A nanobody against the ribonuclease VapC

How does a protein grip a surface where acidic side chains sit among oily ones? Nonpolar patches reward close packing, but any carboxylate covered along the way gives up water and needs another partner. That was the problem posed by a stretch of helices and loops on the ribonuclease VapC from Acidobacteriota. The structures here were computed, and every effect on binding came from a calculation rather than an experiment.

The target sequence: MNNNDVFLIDTSAWILVLRRDAPEKVKALVDQLLARDLAATTDVIFLELLAGSKTEKEFEELKQDLEAVLHFPIIQEFWIKAARLYFALRRKGITVPTIDVLIATIAIENGAGVVHADQHFDMLSQHTELKTRNLLQVV

The starting nanobody: QVQLVESGGGLVQAGGSLRLSCAASGFTVDSVNMAWYRQAPGKEREWVAAIMRETGDTKYADSVKGRFTISRDNAKNTVYLQMNSLKPEDTAVYYCYVYYGGTYWGQGTQVTVSA

In silico complex, binder last:
């Protein structure tokens, strides 16, 4: 499996891009991924992003945005793979939230990277084959 | 309401070809991103190919790139996977997949490639 040019857009990246004060370079990077069909999502990101919506209109607009990109299902085996990765990291003294480990597992198993604004994904990339793009470093 | 029905699987010798079909109902195939997955015995289900809505841009796993082609026929509301130069390691159940207000899988179609 290889989606080398595709990136899961993590919830932290969506939140950053949707801020009124989002840097134009950050918006442009995500817009470019969307325009080139290089963005993906998964169910956990749907949950996190939509649950944080303030209005029904925002909820429906974000839902439509997420439905427009490639969707990676959470394959049944990915739950155990994520658990094993989390377990291995903890034995090395590395603590990353389980949800971020799951998102990383989904990306790795699909050969995709993660676009994010959450330092936990940088930690994951240092200890796994995960490719990352940190939006906080683009400005 | 959403339904995916795969067909076209079978037994084929290495080097041969097969064309899989995924007939969709409950949505139009050019309004959503569509994908093929496969699951070999004792292995996890893995992504094979995708076709993007509207644009029709295609993406492939490295293991099948250059040998497999995903396409669609909007008039028949059907997505295809043309599989050429088949190898024994391509032996798997092949599934059509869509996200359309939820995750939907077809029943799968068996492809067996003999040496």
């Amino acid at each position: 499996m290889n989606n080398n040019d595709v990136f899961l857009i993590d919830t932290s990246a969506w939140i950053l891009v949707l801020r009124r004060d989002a840097p134009e370079k950050v918006k442009a990077l995500v817009d470019q991924l969307l325009a080139r069909d290089l963005a993906a999502t998964t169910d956990v990101i749907f949950l996190e992003l939509l649950a944080g919506s303030k209005t029904e209109k925002e909820f429906e607009e974000l839902k439509q945005d997420l439905e427009a990109v490639l969707h990676f299902p959470i394959i049944q085996e990915f739950w155990i793979k994520a658990a094993r990765l989390y377990f291995a990291l903890r034995r090395k003294g590395i603590t990353v939230p389980t949800i971020d480990v799951l998102i990383a597992t989904i990306a790795i198993e699909n050969g995709a990277g993660v676009v994010h604004a959450d330092q936990h994904f940088d930690m994951l990339s240092q200890h796994t084959e995960l490719k990352t793009r940190n939006l906080l470093q683009v400005v | 309401q959403v339904q995916l029905v795969e067909s076209g699987g079978g037994l084929v010798q290495a080097g041969g070809s097969l064309r899989l079909s995924c007939a969709a109902s409950g949505f139009t195939v050019d309004s959503v991103n569509m994908a093929w997955y496969r699951q070999a015995p004792g292995k996890e289900r893995e992504w094979v190919a995708a076709i993007m809505r509207e644009t029709g841009d295609t993406k492939y796993a490295d293991s099948v790139k250059g040998r497999f082609t995903i396409s669609r026929d909007n008039a028949k509301n059907t997505v295809y996977l043309q599989m050429n130069s088949l190898k024994p390691e391509d032996t798997a159940v092949y599934y059509c997949y869509v996200y359309y207000g939820g995750t939907y899988w077809g029943q799968g179609t068996q492809v067996t490639v003999s040496a």

Residues were numbered sequentially along each chain, with no antibody scheme applied. Each variant was built on the working design, the best so far, and compared with it. All substitutions were in the nanobody.

We begin with serine in place of Asn33 in CDR1, together with tyrosine in place of Thr103 in CDR3. By the model's reckoning, this variant was a weaker binder than the starting design. Asn33 had hydrogen-bonded to the backbone of the target's Ala68 and Val69, while Thr103 only grazed its Asp43 and His71. The variant could not be placed reliably, and neither substitution could be singled out.

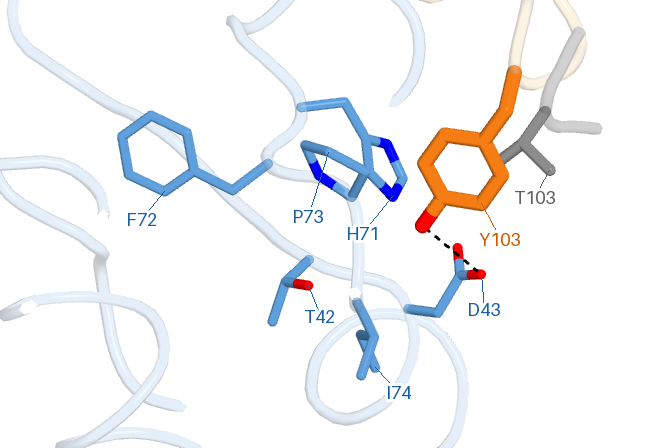
Tyrosine in place of Thr103 near the target's Asp43, His71 and Pro73, with the old side chain gray, the new one orange and target residues blue. Only one of the repeated predictions is pictured each time, with dashes for its possible hydrogen bonds; the description keeps to bonds found in a majority of the models.

Next came asparagine in place of Thr55 in CDR2, with proline in place of Tyr97 in CDR3. The predicted effect on affinity was severely detrimental. Thr55 had hydrogen-bonded to the target's Asp37, and Tyr97 had hydrogen-bonded to its His71 and rested on Pro73. Proline can donate no hydrogen bond, but with both positions altered and no dependable pose, the cause stayed open.

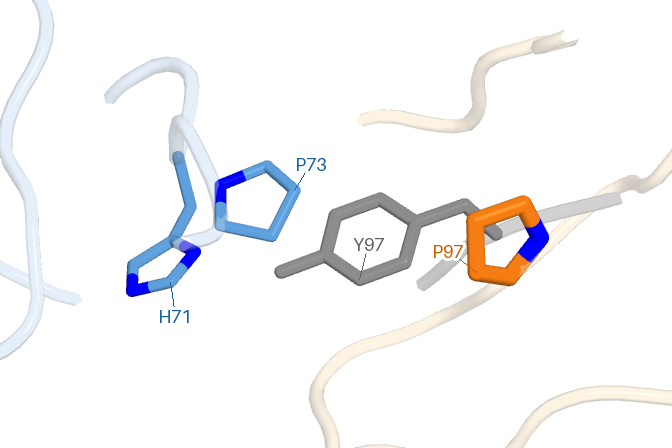
Proline in place of Tyr97, overlaid on the earlier pose, with the target's His71 and Pro73.

Histidine in place of Met52 in CDR2 appeared, in the calculation, to impair binding greatly. Methionine had lain against the target's Asp37 and Leu70. No convincing complex emerged, perhaps because a rigid, polar ring could not follow that surface as a flexible thioether chain did.

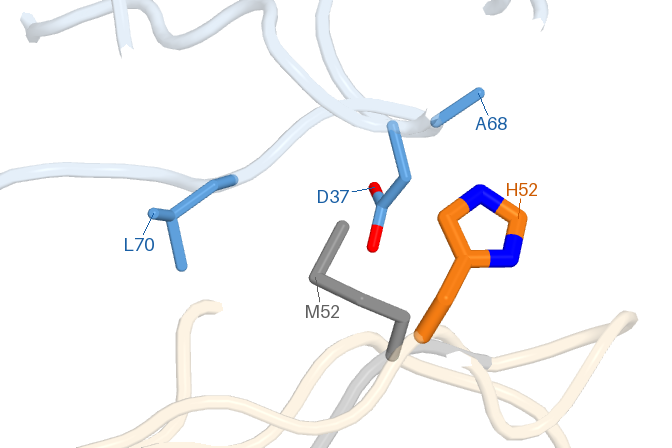
Histidine in place of Met52, with the target's Asp37, Ala68 and Leu70.

With tryptophan in place of Gly101 in CDR3, the model predicted a far weaker binder. Glycine had just brushed the target's Glu67, and the variant's position was uncertain. The loop may have needed glycine's small size or its backbone freedom.

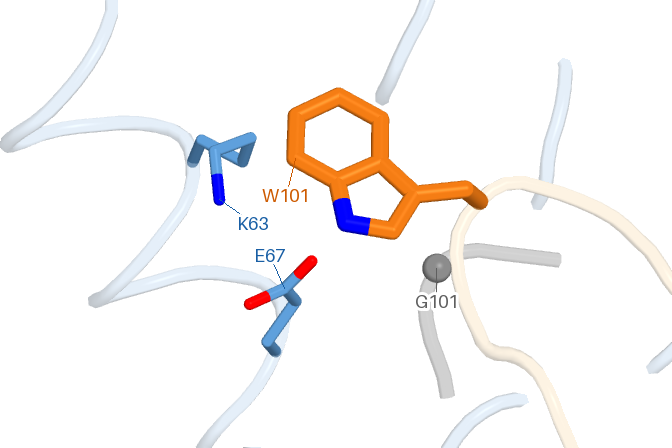
Tryptophan in place of Gly101, with the target's Lys63 and Glu67.

For glycine in place of Met52 plus leucine in place of Arg53, both in CDR2, the computed effect was strongly detrimental. Methionine's packing on the target's Asp37 and Leu70 was beyond glycine's reach, and arginine had leaned on its Ala68. The pair gave no trustworthy pose, and either substitution could have been responsible.

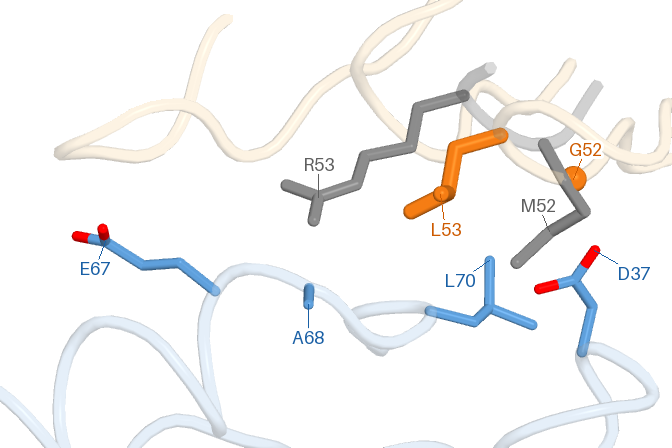
Glycine in place of Met52 and leucine in place of Arg53, with the target's Asp37, Ala68 and Leu70.

Alanine in place of Tyr99 in CDR3 appeared to impair predicted binding sharply. The tyrosine ring had packed against the target's Phe46 and His71, and a methyl group presumably could not fill that space. The model found no clear way to seat this variant.

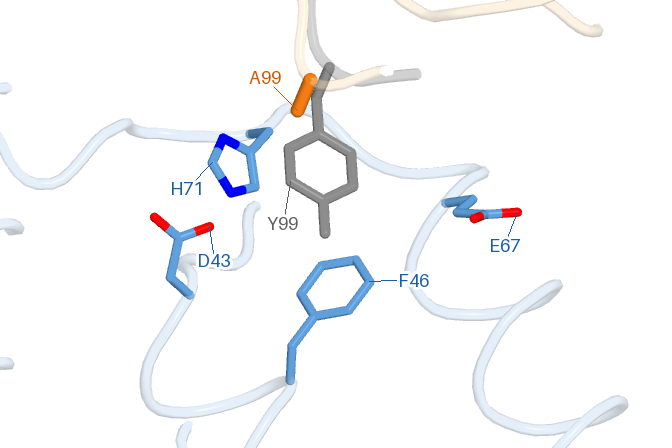
Alanine in place of Tyr99, with the target's Phe46, Glu67 and His71.

Valine in place of Arg53 made, by the model's reckoning, a weaker binder. Arginine had touched the target's Ala68, but where valine would lie was unresolved. It branches right beside the backbone, which may have been awkward here. The starting sequence was still the working design.

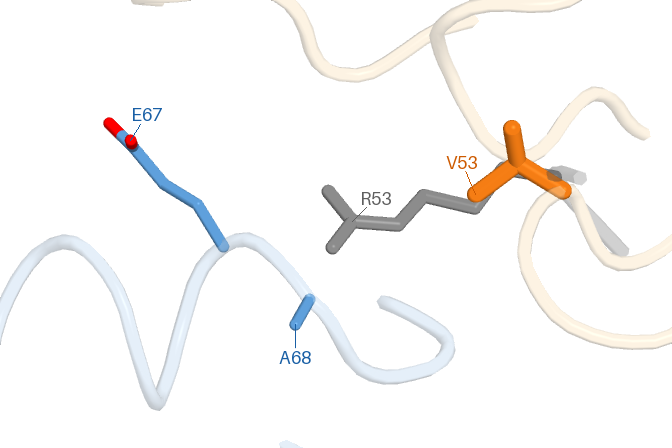
Valine in place of Arg53, with the target's Glu67 and Ala68.

Then came tyrosine in place of Asn33, with phenylalanine in place of Tyr99. The expected effect on affinity was beneficial. Position 33 traded its hydrogen bonds to the target's Ala68 and Val69 for packing on Leu70 and His71. Phe99 kept the ring contacts with the target's Phe46 and His71 and also met Glu67.

Elsewhere, the nanobody's Gly101 backbone gained a hydrogen bond to the target's Glu67, and Thr103 gained one to Asp43. In the framework, Trp105 lost its packing on the target's Ile75, while Glu44 stopped packing on Lys81 and came near the like-charged Glu77. Neither substitution could take the credit alone, and both entered the working design.

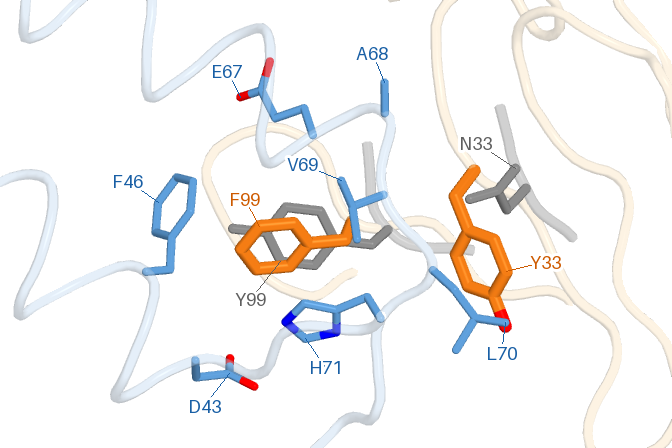
Phenylalanine in place of Tyr99 and tyrosine in place of Asn33, with the target's Phe46, Glu67, Leu70 and His71.

Proline in place of Tyr97, now on its own, appeared to impair modelled binding severely. It removed the hydroxyl that bonded to the target's His71 and the ring that covered Pro73, and no reliable pose remained. Proline may also have distorted the strand leading into CDR3.

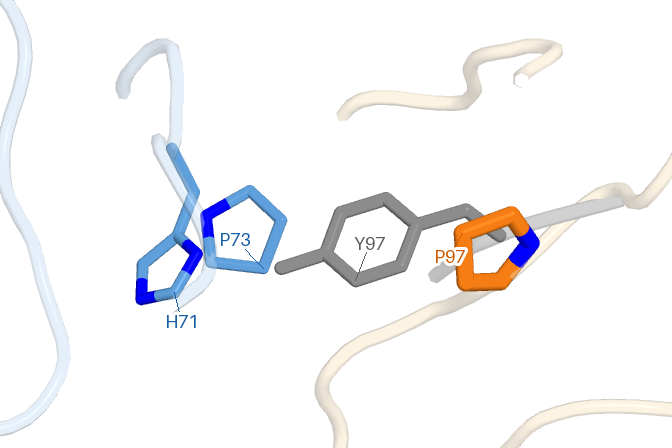
Proline in place of Tyr97, superimposed on the working design's pose, with the target's His71 and Pro73.

With valine in place of Tyr97, the model reckoned the variant a much weaker binder, and could not settle its placement. Valine suits a strand well, so the likelier problem was losing tyrosine's reach to the target's His71 and Pro73.

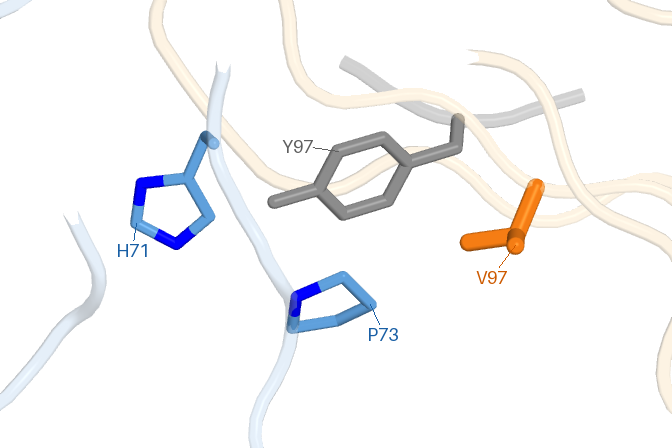
Valine in place of Tyr97, with the target's His71 and Pro73.

For leucine in place of Phe99, the predicted effect was heavily detrimental. Phenylalanine had nestled against the target's Phe46, Glu67 and His71, whereas the leucine variant had no well-defined pose. Taken with the alanine result, this suggested a need for a flat aromatic ring, beyond hydrophobicity alone.

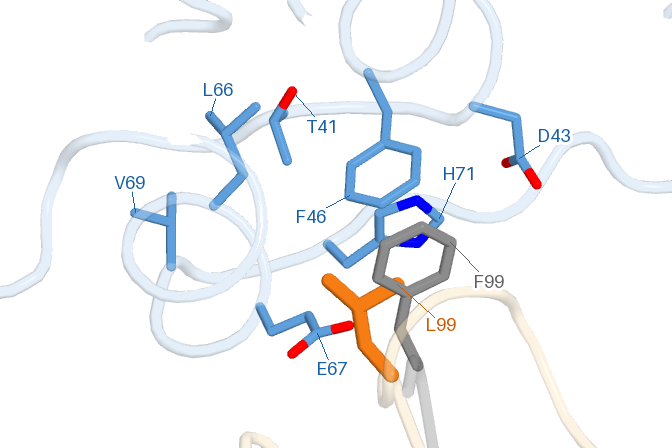
Leucine in place of Phe99, overlaid on the earlier pose, with the target's Phe46, Glu67 and His71.

Serine in place of Tyr97 appeared to impair computed binding. It made no lasting contact with the target, its hydroxyl presumably held too far from His71, with no ring to cover Pro73. The contacts did not explain why it cost less than valine.

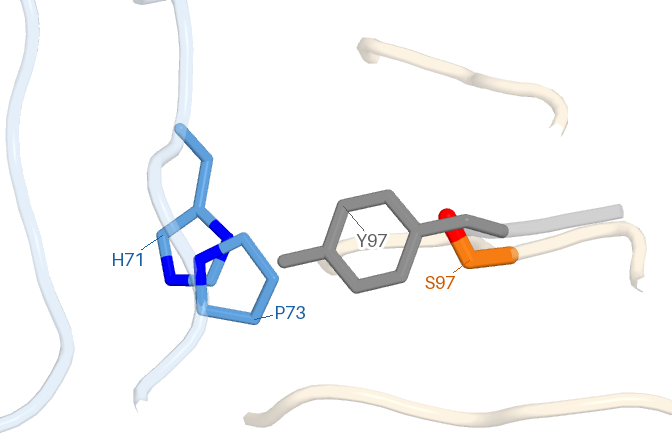
Serine in place of Tyr97, with the target's His71 and Pro73.

Asparagine in place of Asp57 in CDR2 gave, by the model's reckoning, a stronger binder. The aspartate had sat close to the target's Asp37, charge against like charge. Asparagine, nearly the same shape but neutral, hydrogen-bonded to it instead, so a repulsion had probably become an attraction. The nanobody's Trp105 also regained the target's Ile75. Asn57 joined the working design.

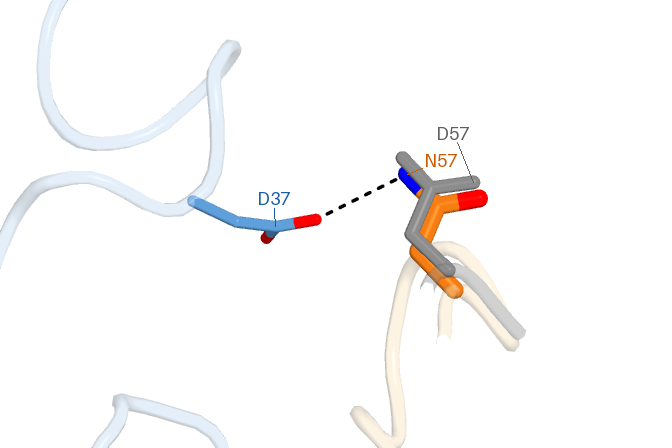
Asparagine in place of Asp57, with the target's Asp37.

With aspartate in place of Gly101, the expected effect on affinity was very detrimental. Glycine's backbone hydrogen bond to the target's Glu67 gave way to a carboxylate beside that same acid. The nanobody's Thr103 lost its bond to the target's Asp43, and Trp47 its packing on Met1, although Glu44 moved clear of Glu77. Repulsion probably contributed, but the tryptophan result hinted that a side chain here was itself a burden.

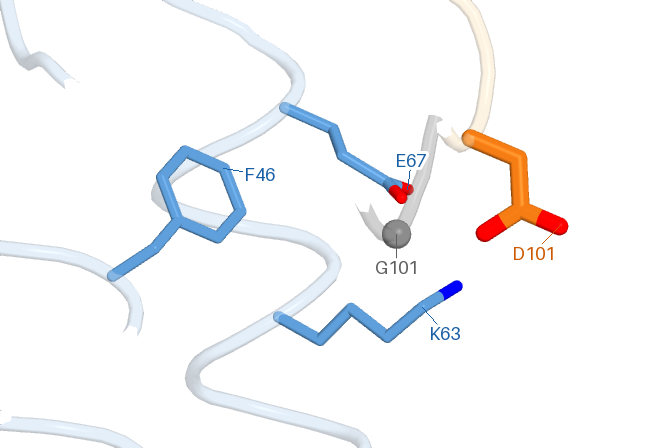
Aspartate in place of Gly101, with the target's Phe46, Lys63 and Glu67.

Serine in place of Tyr33 appeared to have essentially no effect on predicted binding. Tyrosine had by then been packing on the target's Val69, Leu70 and His71, with a backbone hydrogen bond to Glu67. Serine merely skimmed that stretch, and the nanobody's Lys59 lost touch with the target's Leu70. The ring's contacts therefore seemed dispensable, though Tyr33 stayed in the working design.

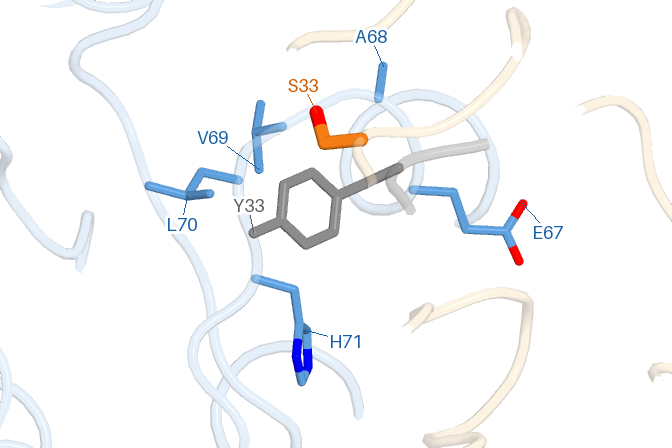
Serine in place of Tyr33, with the target's Glu67, Val69, Leu70 and His71.

Alanine in place of Arg53 made a far stronger binder by the model's reckoning, and it was carried forward. Both residues packed on the target's Ala68, so the contacts did not explain the gain. Possibly a methyl group made that contact without confining a long charged chain or accommodating valine's branch.

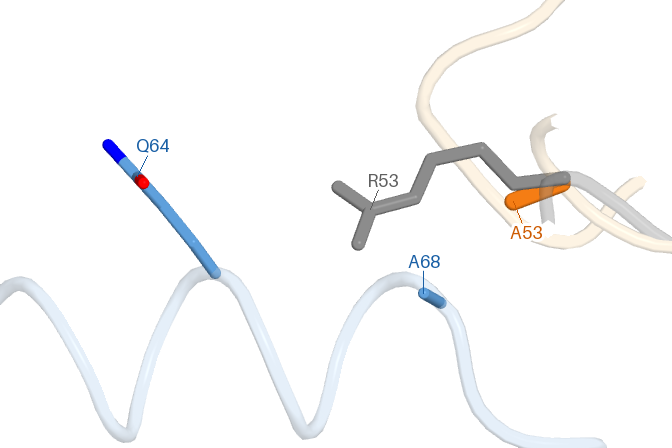
Alanine in place of Arg53, with the target's Gln64 and Ala68.

That variant was the best overall. It carried Tyr33, Ala53, Asn57 and Phe99, had a confidently modelled interface, and was predicted to bind far better than the starting nanobody.

The final sequence: QVQLVESGGGLVQAGGSLRLSCAASGFTVDSVYMAWYRQAPGKEREWVAAIMAETGNTKYADSVKGRFTISRDNAKNTVYLQMNSLKPEDTAVYYCYVFYGGTYWGQGTQVTVSA

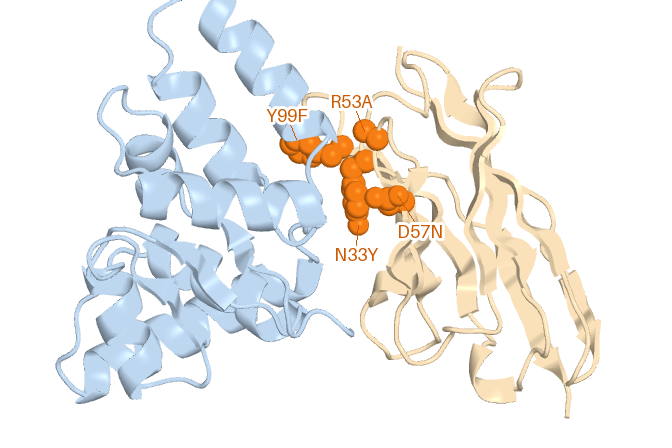
The final complex, with the target pale blue, the nanobody pale orange and the side chains that differ from the start as orange spheres.

So what did this target want? The predictions favored aromatic rings in CDR3 around the target's His71: tyrosine at nanobody position 97, which hydrogen-bonded to it and covered Pro73, and a ring such as phenylalanine at 99, against Phe46. They favored keeping glycine at 101, its backbone bonded to the target's Glu67. In CDR2 they favored methionine at 52 over the target's Leu70, a small alanine at 53 against Ala68, and a neutral hydrogen-bond donor at 57 facing Asp37. Position 33 accepted tyrosine or serine. The framework's Tyr37, Arg45 and Trp105 packed on the target's Pro73 and Ile75, and Glu44 formed a salt bridge with Lys81, but these were never varied.

The predictions argued against nonaromatic residues at 97 or 99, histidine at 52, valine at 53, bulk at 101, and carboxylates facing the target's Asp37 or Glu67.